# Fitting an antibody to a charged helical surface

A site that mixes charged and oily side chains poses a chemical problem: a binder must cover the hydrophobic patches without stranding the charges beside them. Here the target is a thioredoxin-like fold domain-containing protein from Chloroflexota, and the binder is an antibody Fv. All structures and outcomes below are computed, and none has been tested experimentally.

Target sequence: MLPLRVYVSATCTVCKYTYELIERLRTIRPDYPVEVIDLDQDSSKRPAFVFGTPTYVVGETVIALGNPELSTLLAWLDHIARVSI

Starting design: VH: DVQLQESGPSLVKPSQTLSLTCSVTGDSDTYSSWSWIRKFPGNRLEYMGYVNYSGKTRYNPSLKSRISITRDTSKNQYYLDLNSVTTEDTATYYCANNPTGYWGQGTLVTVSA VL: DIVLTQSPATLSVTPGNSVSLSCRASQSVLMYLHWYQQKSHESPRLLIKFADSRVSGIPSRFSGSGSGTDFTLSINSVETEDFGMYFCQQRSSFPYTFGGGTKLEIK

Numbering runs sequentially along each chain. Binder residues are marked VH or VL, and unmarked residues belong to the target.

Initially, VL faces the helical residues Lys16, Tyr19, Glu20 and Glu23 and reaches Val36 on a strand. VH covers Arg24, Thr27, Ile28, the loop from Arg29 to Asp31, and a patch formed by Leu70, Ser71 and Leu74. Each candidate is compared with the reference, the best design so far.

## VH p.Tyr53Leu + VL p.Tyr32Val

Does this pair strengthen or weaken the complex?

Prediction: It weakens it greatly. In the reference, VH Tyr53 rests on Ile28, while VL Tyr32 covers Tyr19 and Glu23 and hydrogen-bonds to the Tyr19 backbone. The candidate has no reliable pose. Smaller aliphatic side chains may leave gaps where the rings sit, but either edit could be responsible.

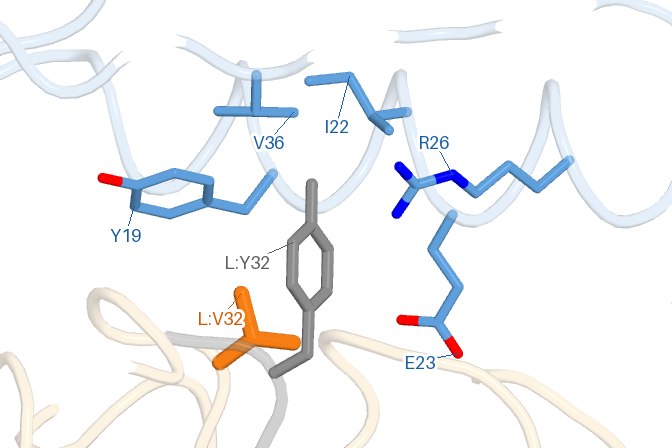
VL p.Tyr32Val near Tyr19, Ile22 and Glu23, with the old side chain gray, the new one orange and target residues blue. Only one of the repeated predictions is pictured each time, with dashes for its possible hydrogen bonds; the text goes by what most predictions agree on, which may be fewer bonds.

## VL p.Tyr32Phe + p.Phe50Val

Which label fits these edits: beneficial, detrimental or neutral?

Prediction: Beneficial, and the candidate becomes the reference. Lacking the hydroxyl, VL Phe32 gives up the backbone hydrogen bond but adds Ile22 and Val36 to its contacts with Tyr19 and Glu23. VL Val50 keeps Tyr19 and Glu20, trading Glu23 for Lys16, and VL Lys49 now also packs against Glu20. Broader hydrophobic contact plausibly helps, though neither edit is tested alone.

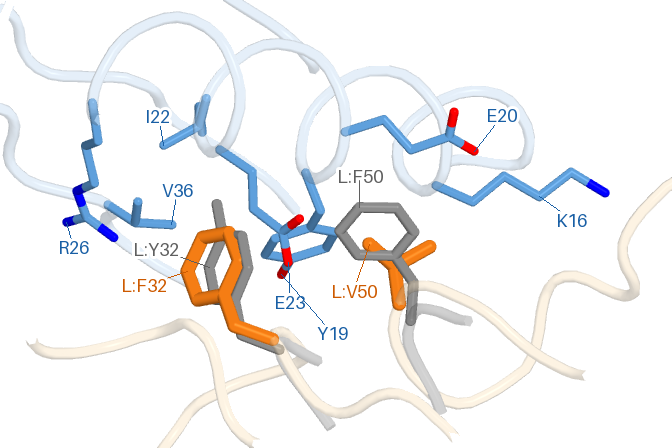
VL p.Tyr32Phe + p.Phe50Val with Lys16, Tyr19, Glu20, Ile22, Glu23 and Val36.

## VH p.Ser32Lys + p.Tyr50Trp + p.Tyr53Phe + VL p.Tyr96Arg

Is my colleague right that this candidate binds more poorly than the reference?

Prediction: Yes, much more poorly. In the reference, VH Tyr50 packs against Thr27 and hydrogen-bonds to its backbone, VH Tyr53 meets Ile28, and VH Ser32 and VL Tyr96 graze Arg24 and Thr27, respectively. No dependable pose emerges after the edits. Tryptophan may crowd Thr27, or the added positive charges may be unwelcome near Arg24.

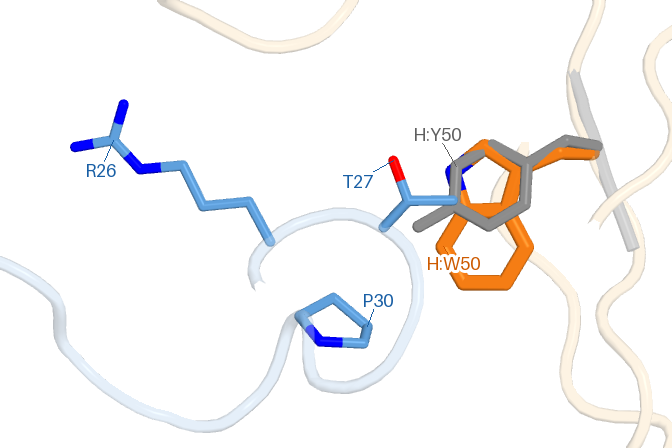
VH p.Tyr50Trp, laid onto the reference pose, beside Arg26, Thr27 and Pro30.

## VL p.Arg91Lys

Might you tell me whether this edit makes a weaker binder?

Prediction: Not weaker, just about equivalent. VL Arg91 forms a salt bridge with Glu23, whereas lysine here only packs against it. Keeping a positive charge nearby may be enough. The edit is not retained.

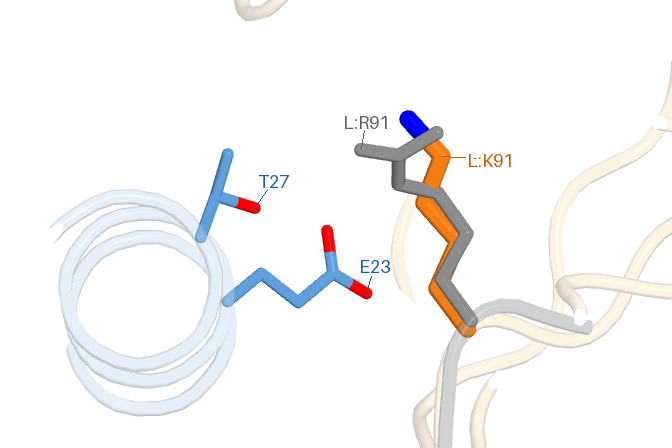
VL p.Arg91Lys near Glu23 and Thr27.

## VL p.Ser53Thr

Does this edit affect binding?

Prediction: It does not appear to. VL Ser53 only brushes Lys16 and Glu20, and threonine brushes just Lys16. An extra methyl group probably matters little at the rim, and the reference stands.

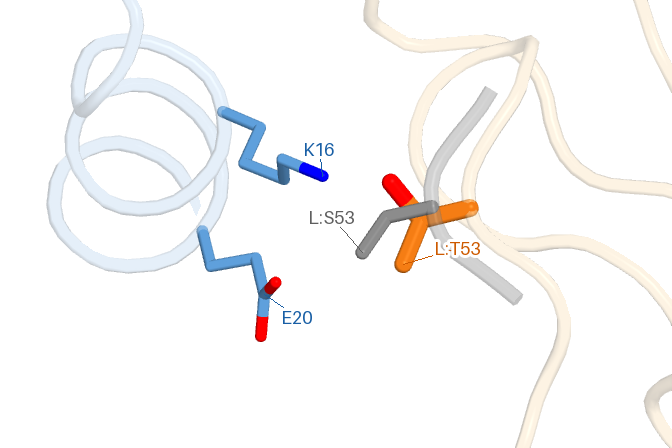
VL p.Ser53Thr beside Lys16 and Glu20.

## VH p.Tyr31Gln + p.Arg58Gly

Is the complex stronger or weaker with this pair?

Prediction: Far weaker. VH Tyr31 spans Ile28, Leu70, Ser71 and Leu74, but glutamine keeps only Ile28. Glycine removes the contact between VH Arg58 and Pro30. VH Tyr50 shifts from Thr27 to Pro30, and both it and VH Asn52 lose their hydrogen bonds to the Thr27 backbone. A new bond from VL Ser53 to Glu20 apparently cannot offset the uncovered leucines and disrupted network.

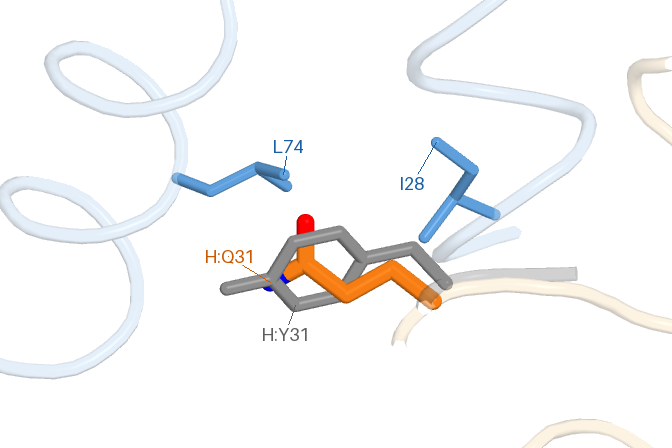
VH p.Tyr31Gln near Ile28 and Leu74, with the old binder laid onto the new pose.

## VH p.Asp29Glu + VL p.His34Tyr + p.Arg91His + p.Tyr96Phe

Are these edits beneficial, detrimental or neutral?

Prediction: Strongly detrimental. VH Glu29 preserves the salt bridge to Arg24, and VL Tyr34 still hydrogen-bonds to Glu23 while adding packing. VL His91 replaces a salt bridge to Glu23 with a hydrogen bond, and VL Phe96 loses a faint contact with Thr27. Histidine is usually uncharged, so Glu23 may be left poorly compensated, although the contacts do not fully explain so large a drop.

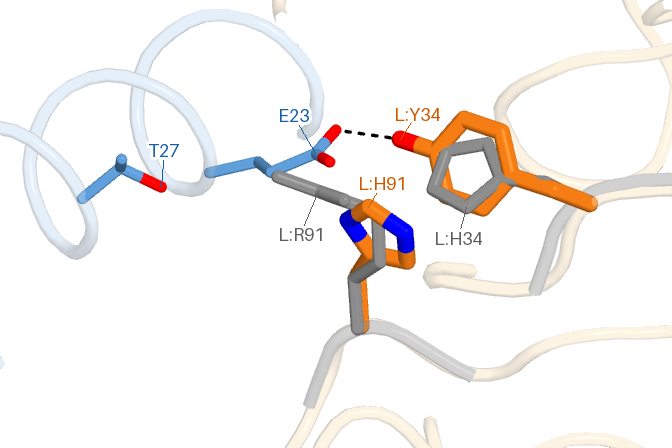
VL p.Arg91His + p.His34Tyr with Glu23 and Thr27.

## VH p.Asn98Asp + p.Pro99Asp + VL p.Ser53Thr + p.Arg91Lys

My colleague thinks this candidate binds less well than the reference; is that true?

Prediction: No, binding is comparable. VH Asp99 turns proline's packing against Arg24 into a salt bridge, while VH Asp98 loses light contacts with Arg24 and Thr27. VL Thr53 leans on Lys16, and VL Lys91 again meets Glu23 without a salt bridge. Gains and losses may cancel, and none of the edits is kept.

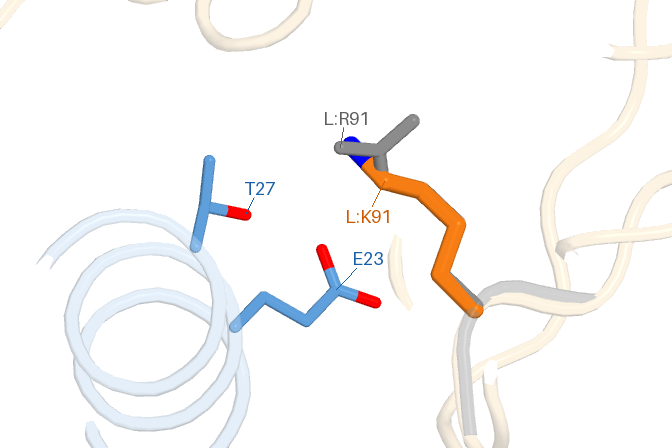
VL p.Arg91Lys alongside Glu23 and Thr27.

## VH p.Tyr31Asn + p.Asn98Glu + VL p.Phe32Val + p.Ser92Val

I wonder, would these edits make the binder weaker?

Prediction: Yes, far weaker, with no trustworthy pose. The edits remove VH Tyr31 from the leucine patch and VL Phe32 from the surface around Ile22. VH Asn98 and VL Ser92 make only glancing contacts in the reference, so losing the two rings is the likelier cause.

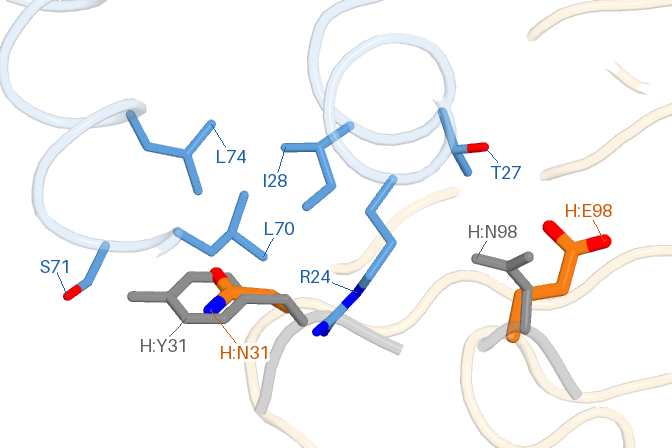
VH p.Tyr31Asn + p.Asn98Glu with Arg24, Thr27, Ile28, Leu70, Ser71 and Leu74.

## VH p.Pro99Asp + VL p.Ser93Thr

Can you tell me whether this pair affects binding?

Prediction: It does not seem to, and the reference stays. VH Asp99 keeps the packing against Arg24 and adds a salt bridge, while VL position 93 makes no lasting contact either way. VH Asn52 also gains packing with Ile28, and VH Asn98 a hydrogen bond to Thr27. The cost of stripping water from the charges may offset these gains.

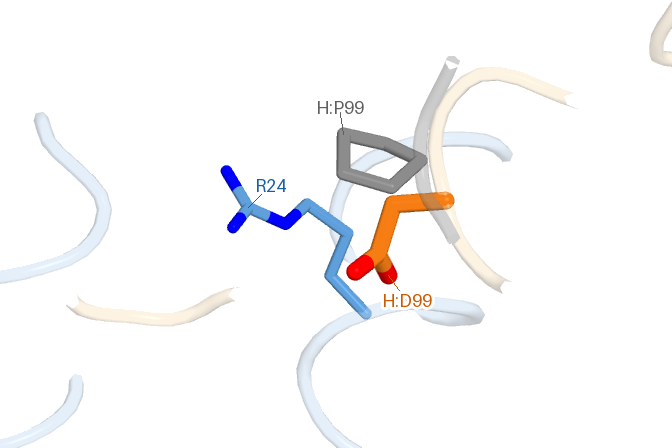
VH p.Pro99Asp beside Arg24.

## VH p.Ser33Thr + VL p.Tyr96Val

Do these edits strengthen the complex or weaken it?

Prediction: They weaken it. VH Thr33 packs against Thr27, which serine only skims, but VL Val96 loses tyrosine's light touch on that residue. The contacts do not explain the decline well; the ring may help support the neighboring binder loops.

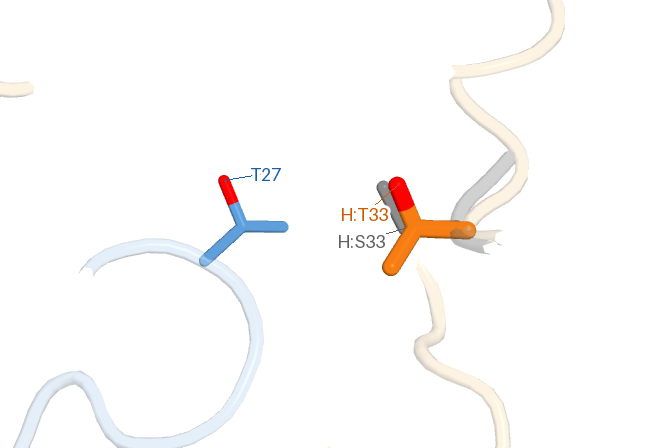
VH p.Ser33Thr next to Thr27.

## VL p.Leu30Gln

Would you label this edit beneficial, detrimental or neutral?

Prediction: Beneficial, making this the new reference. VL Leu30 merely packs against Val36, whereas glutamine hydrogen-bonds to its backbone. This edit stands alone, so the gain is its own. The amide probably satisfies an exposed polar group on the strand, which leucine cannot do.

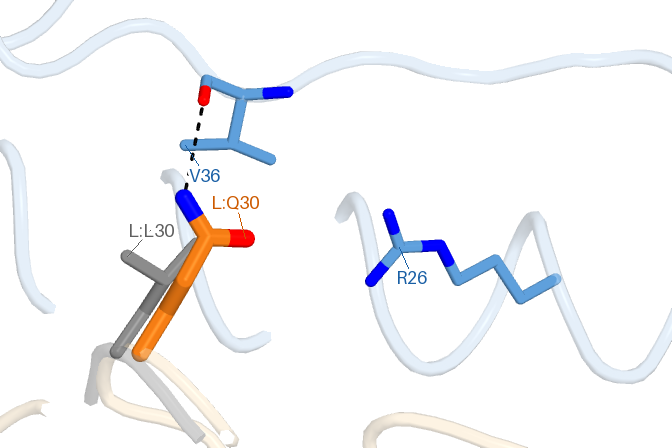
VL p.Leu30Gln with Arg26 and Val36.

## VH p.Asp29Glu + VL p.Gln30Thr + p.Phe32Trp + p.Ser92Lys

Is it true, as my colleague suspects, that this candidate binds more poorly?

Prediction: Yes, by a wide margin, and its pose is uncertain. The edits disturb the VH Asp29 bridge to Arg24, the VL Gln30 bond to Val36 and the VL Phe32 packing around Ile22. Threonine may be too short, tryptophan too bulky, or lysine repelled by Arg26, which VL Ser92 grazes. These possibilities cannot be separated.

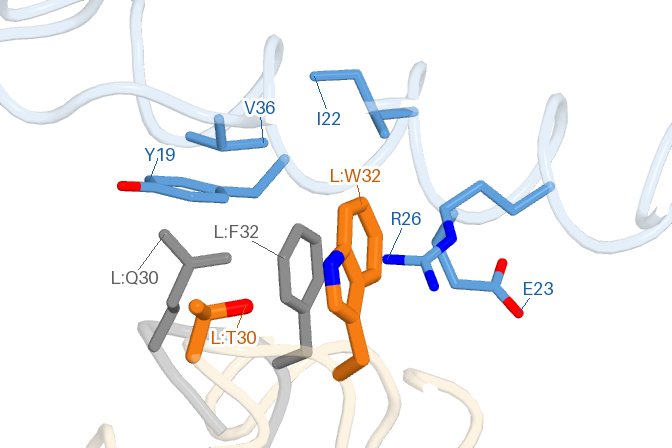
VL p.Phe32Trp + p.Gln30Thr near Tyr19, Ile22, Glu23, Arg26 and Val36.

## VH p.Ser33Val + p.Pro99Asp + VL p.Val50Phe + p.Arg91Lys

Could you tell me whether this combination makes a weaker binder?

Prediction: Stronger, in fact, and all four edits enter the reference. VH Val33 packs against Thr27 more fully than serine, and VH Asp99 adds a salt bridge to Arg24. The restored VL Phe50 reaches Glu23 as well as Tyr19 and Glu20, and VL Lys91 this time keeps the bridge to Glu23.

Elsewhere, VH Tyr53 gains a hydrogen bond to Arg29, VH Asn52 packs against Ile28 and VL Tyr96 against Thr27, while VL Lys49 loses its packing with Glu20. VH Asp99 and VL Lys91 bring no net gain in earlier candidates, so the benefit may come from the hydrophobic edits or from the combination.

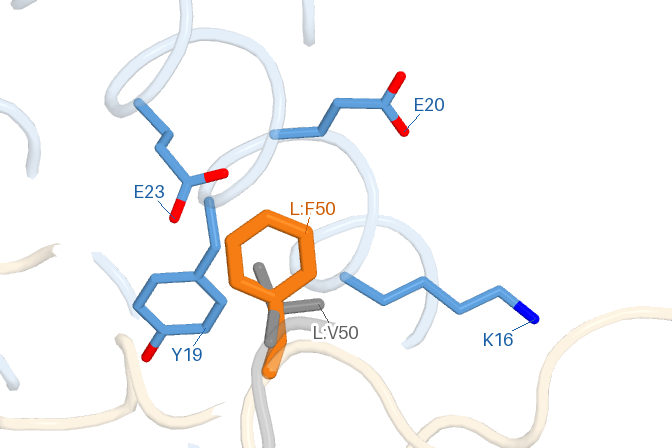
VL p.Val50Phe with Lys16, Tyr19, Glu20 and Glu23.

## VL p.Phe50Trp

Does this edit change how well the binder binds?

Prediction: Apparently not, so VL Phe50 stays. Tryptophan keeps the existing contacts, reaches Lys16 and hydrogen-bonds to Glu23. However, the salt bridges from VL Lys49 to Glu20 and VL Lys91 to Glu23 disappear, suggesting an even trade.

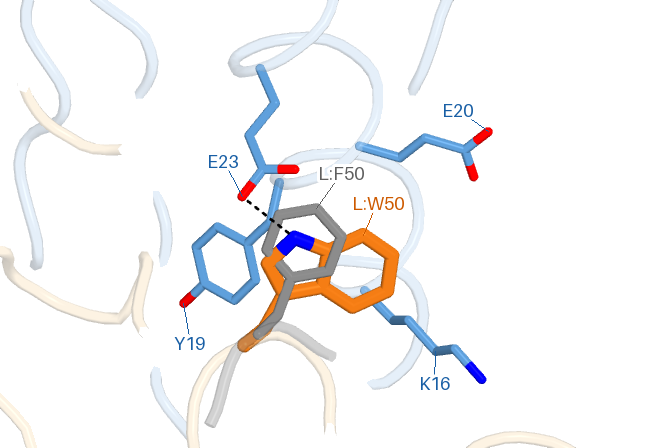
VL p.Phe50Trp with Lys16, Tyr19, Glu20 and Glu23.

## What this target wants from a binder

The best design carries VH p.Ser33Val + p.Pro99Asp + VL p.Leu30Gln + p.Tyr32Phe + p.Arg91Lys. It is predicted to bind far better than the start, with a confidently modelled interface.

Final design: VH: DVQLQESGPSLVKPSQTLSLTCSVTGDSDTYSVWSWIRKFPGNRLEYMGYVNYSGKTRYNPSLKSRISITRDTSKNQYYLDLNSVTTEDTATYYCANNDTGYWGQGTLVTVSA VL: DIVLTQSPATLSVTPGNSVSLSCRASQSVQMFLHWYQQKSHESPRLLIKFADSRVSGIPSRFSGSGSGTDFTLSINSVETEDFGMYFCQQKSSFPYTFGGGTKLEIK

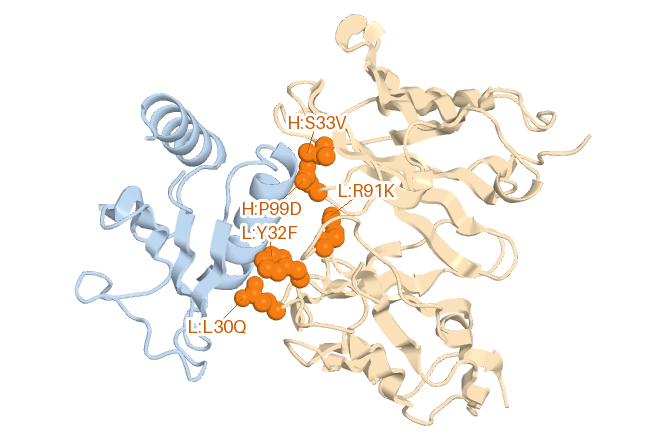
The final complex, with the target pale blue, the binder pale orange and side chains that differ from the start as orange spheres.

The predictions favor aromatic cover from VH Tyr31 over Leu70 and Leu74, and from VL Phe32 over Tyr19, Ile22 and Val36. VL position 50 is more tolerant, accommodating valine, phenylalanine or tryptophan.

They also favor polar partners for the target's backbone: VL Gln30 at Val36, and VH Tyr50 and VH Asn52 around Thr27. VH Val33 and VL Tyr96 pack against Thr27, and VH Tyr53 against Ile28. Opposite charges complete the modelled interface, with VH Asp29 and VH Asp99 facing Arg24, VH Lys56 facing Asp31, VL Lys49 facing Glu20, and a basic side chain at VL 91 joining VL His34 at Glu23.

The predictions argue against shrinking the rings at VH 31 or VL 32, removing the charge at VL 91, or replacing VL Tyr96, although each warning rests on combined edits. Extra contacts alone do not guarantee better predicted binding, especially when they displace existing salt bridges.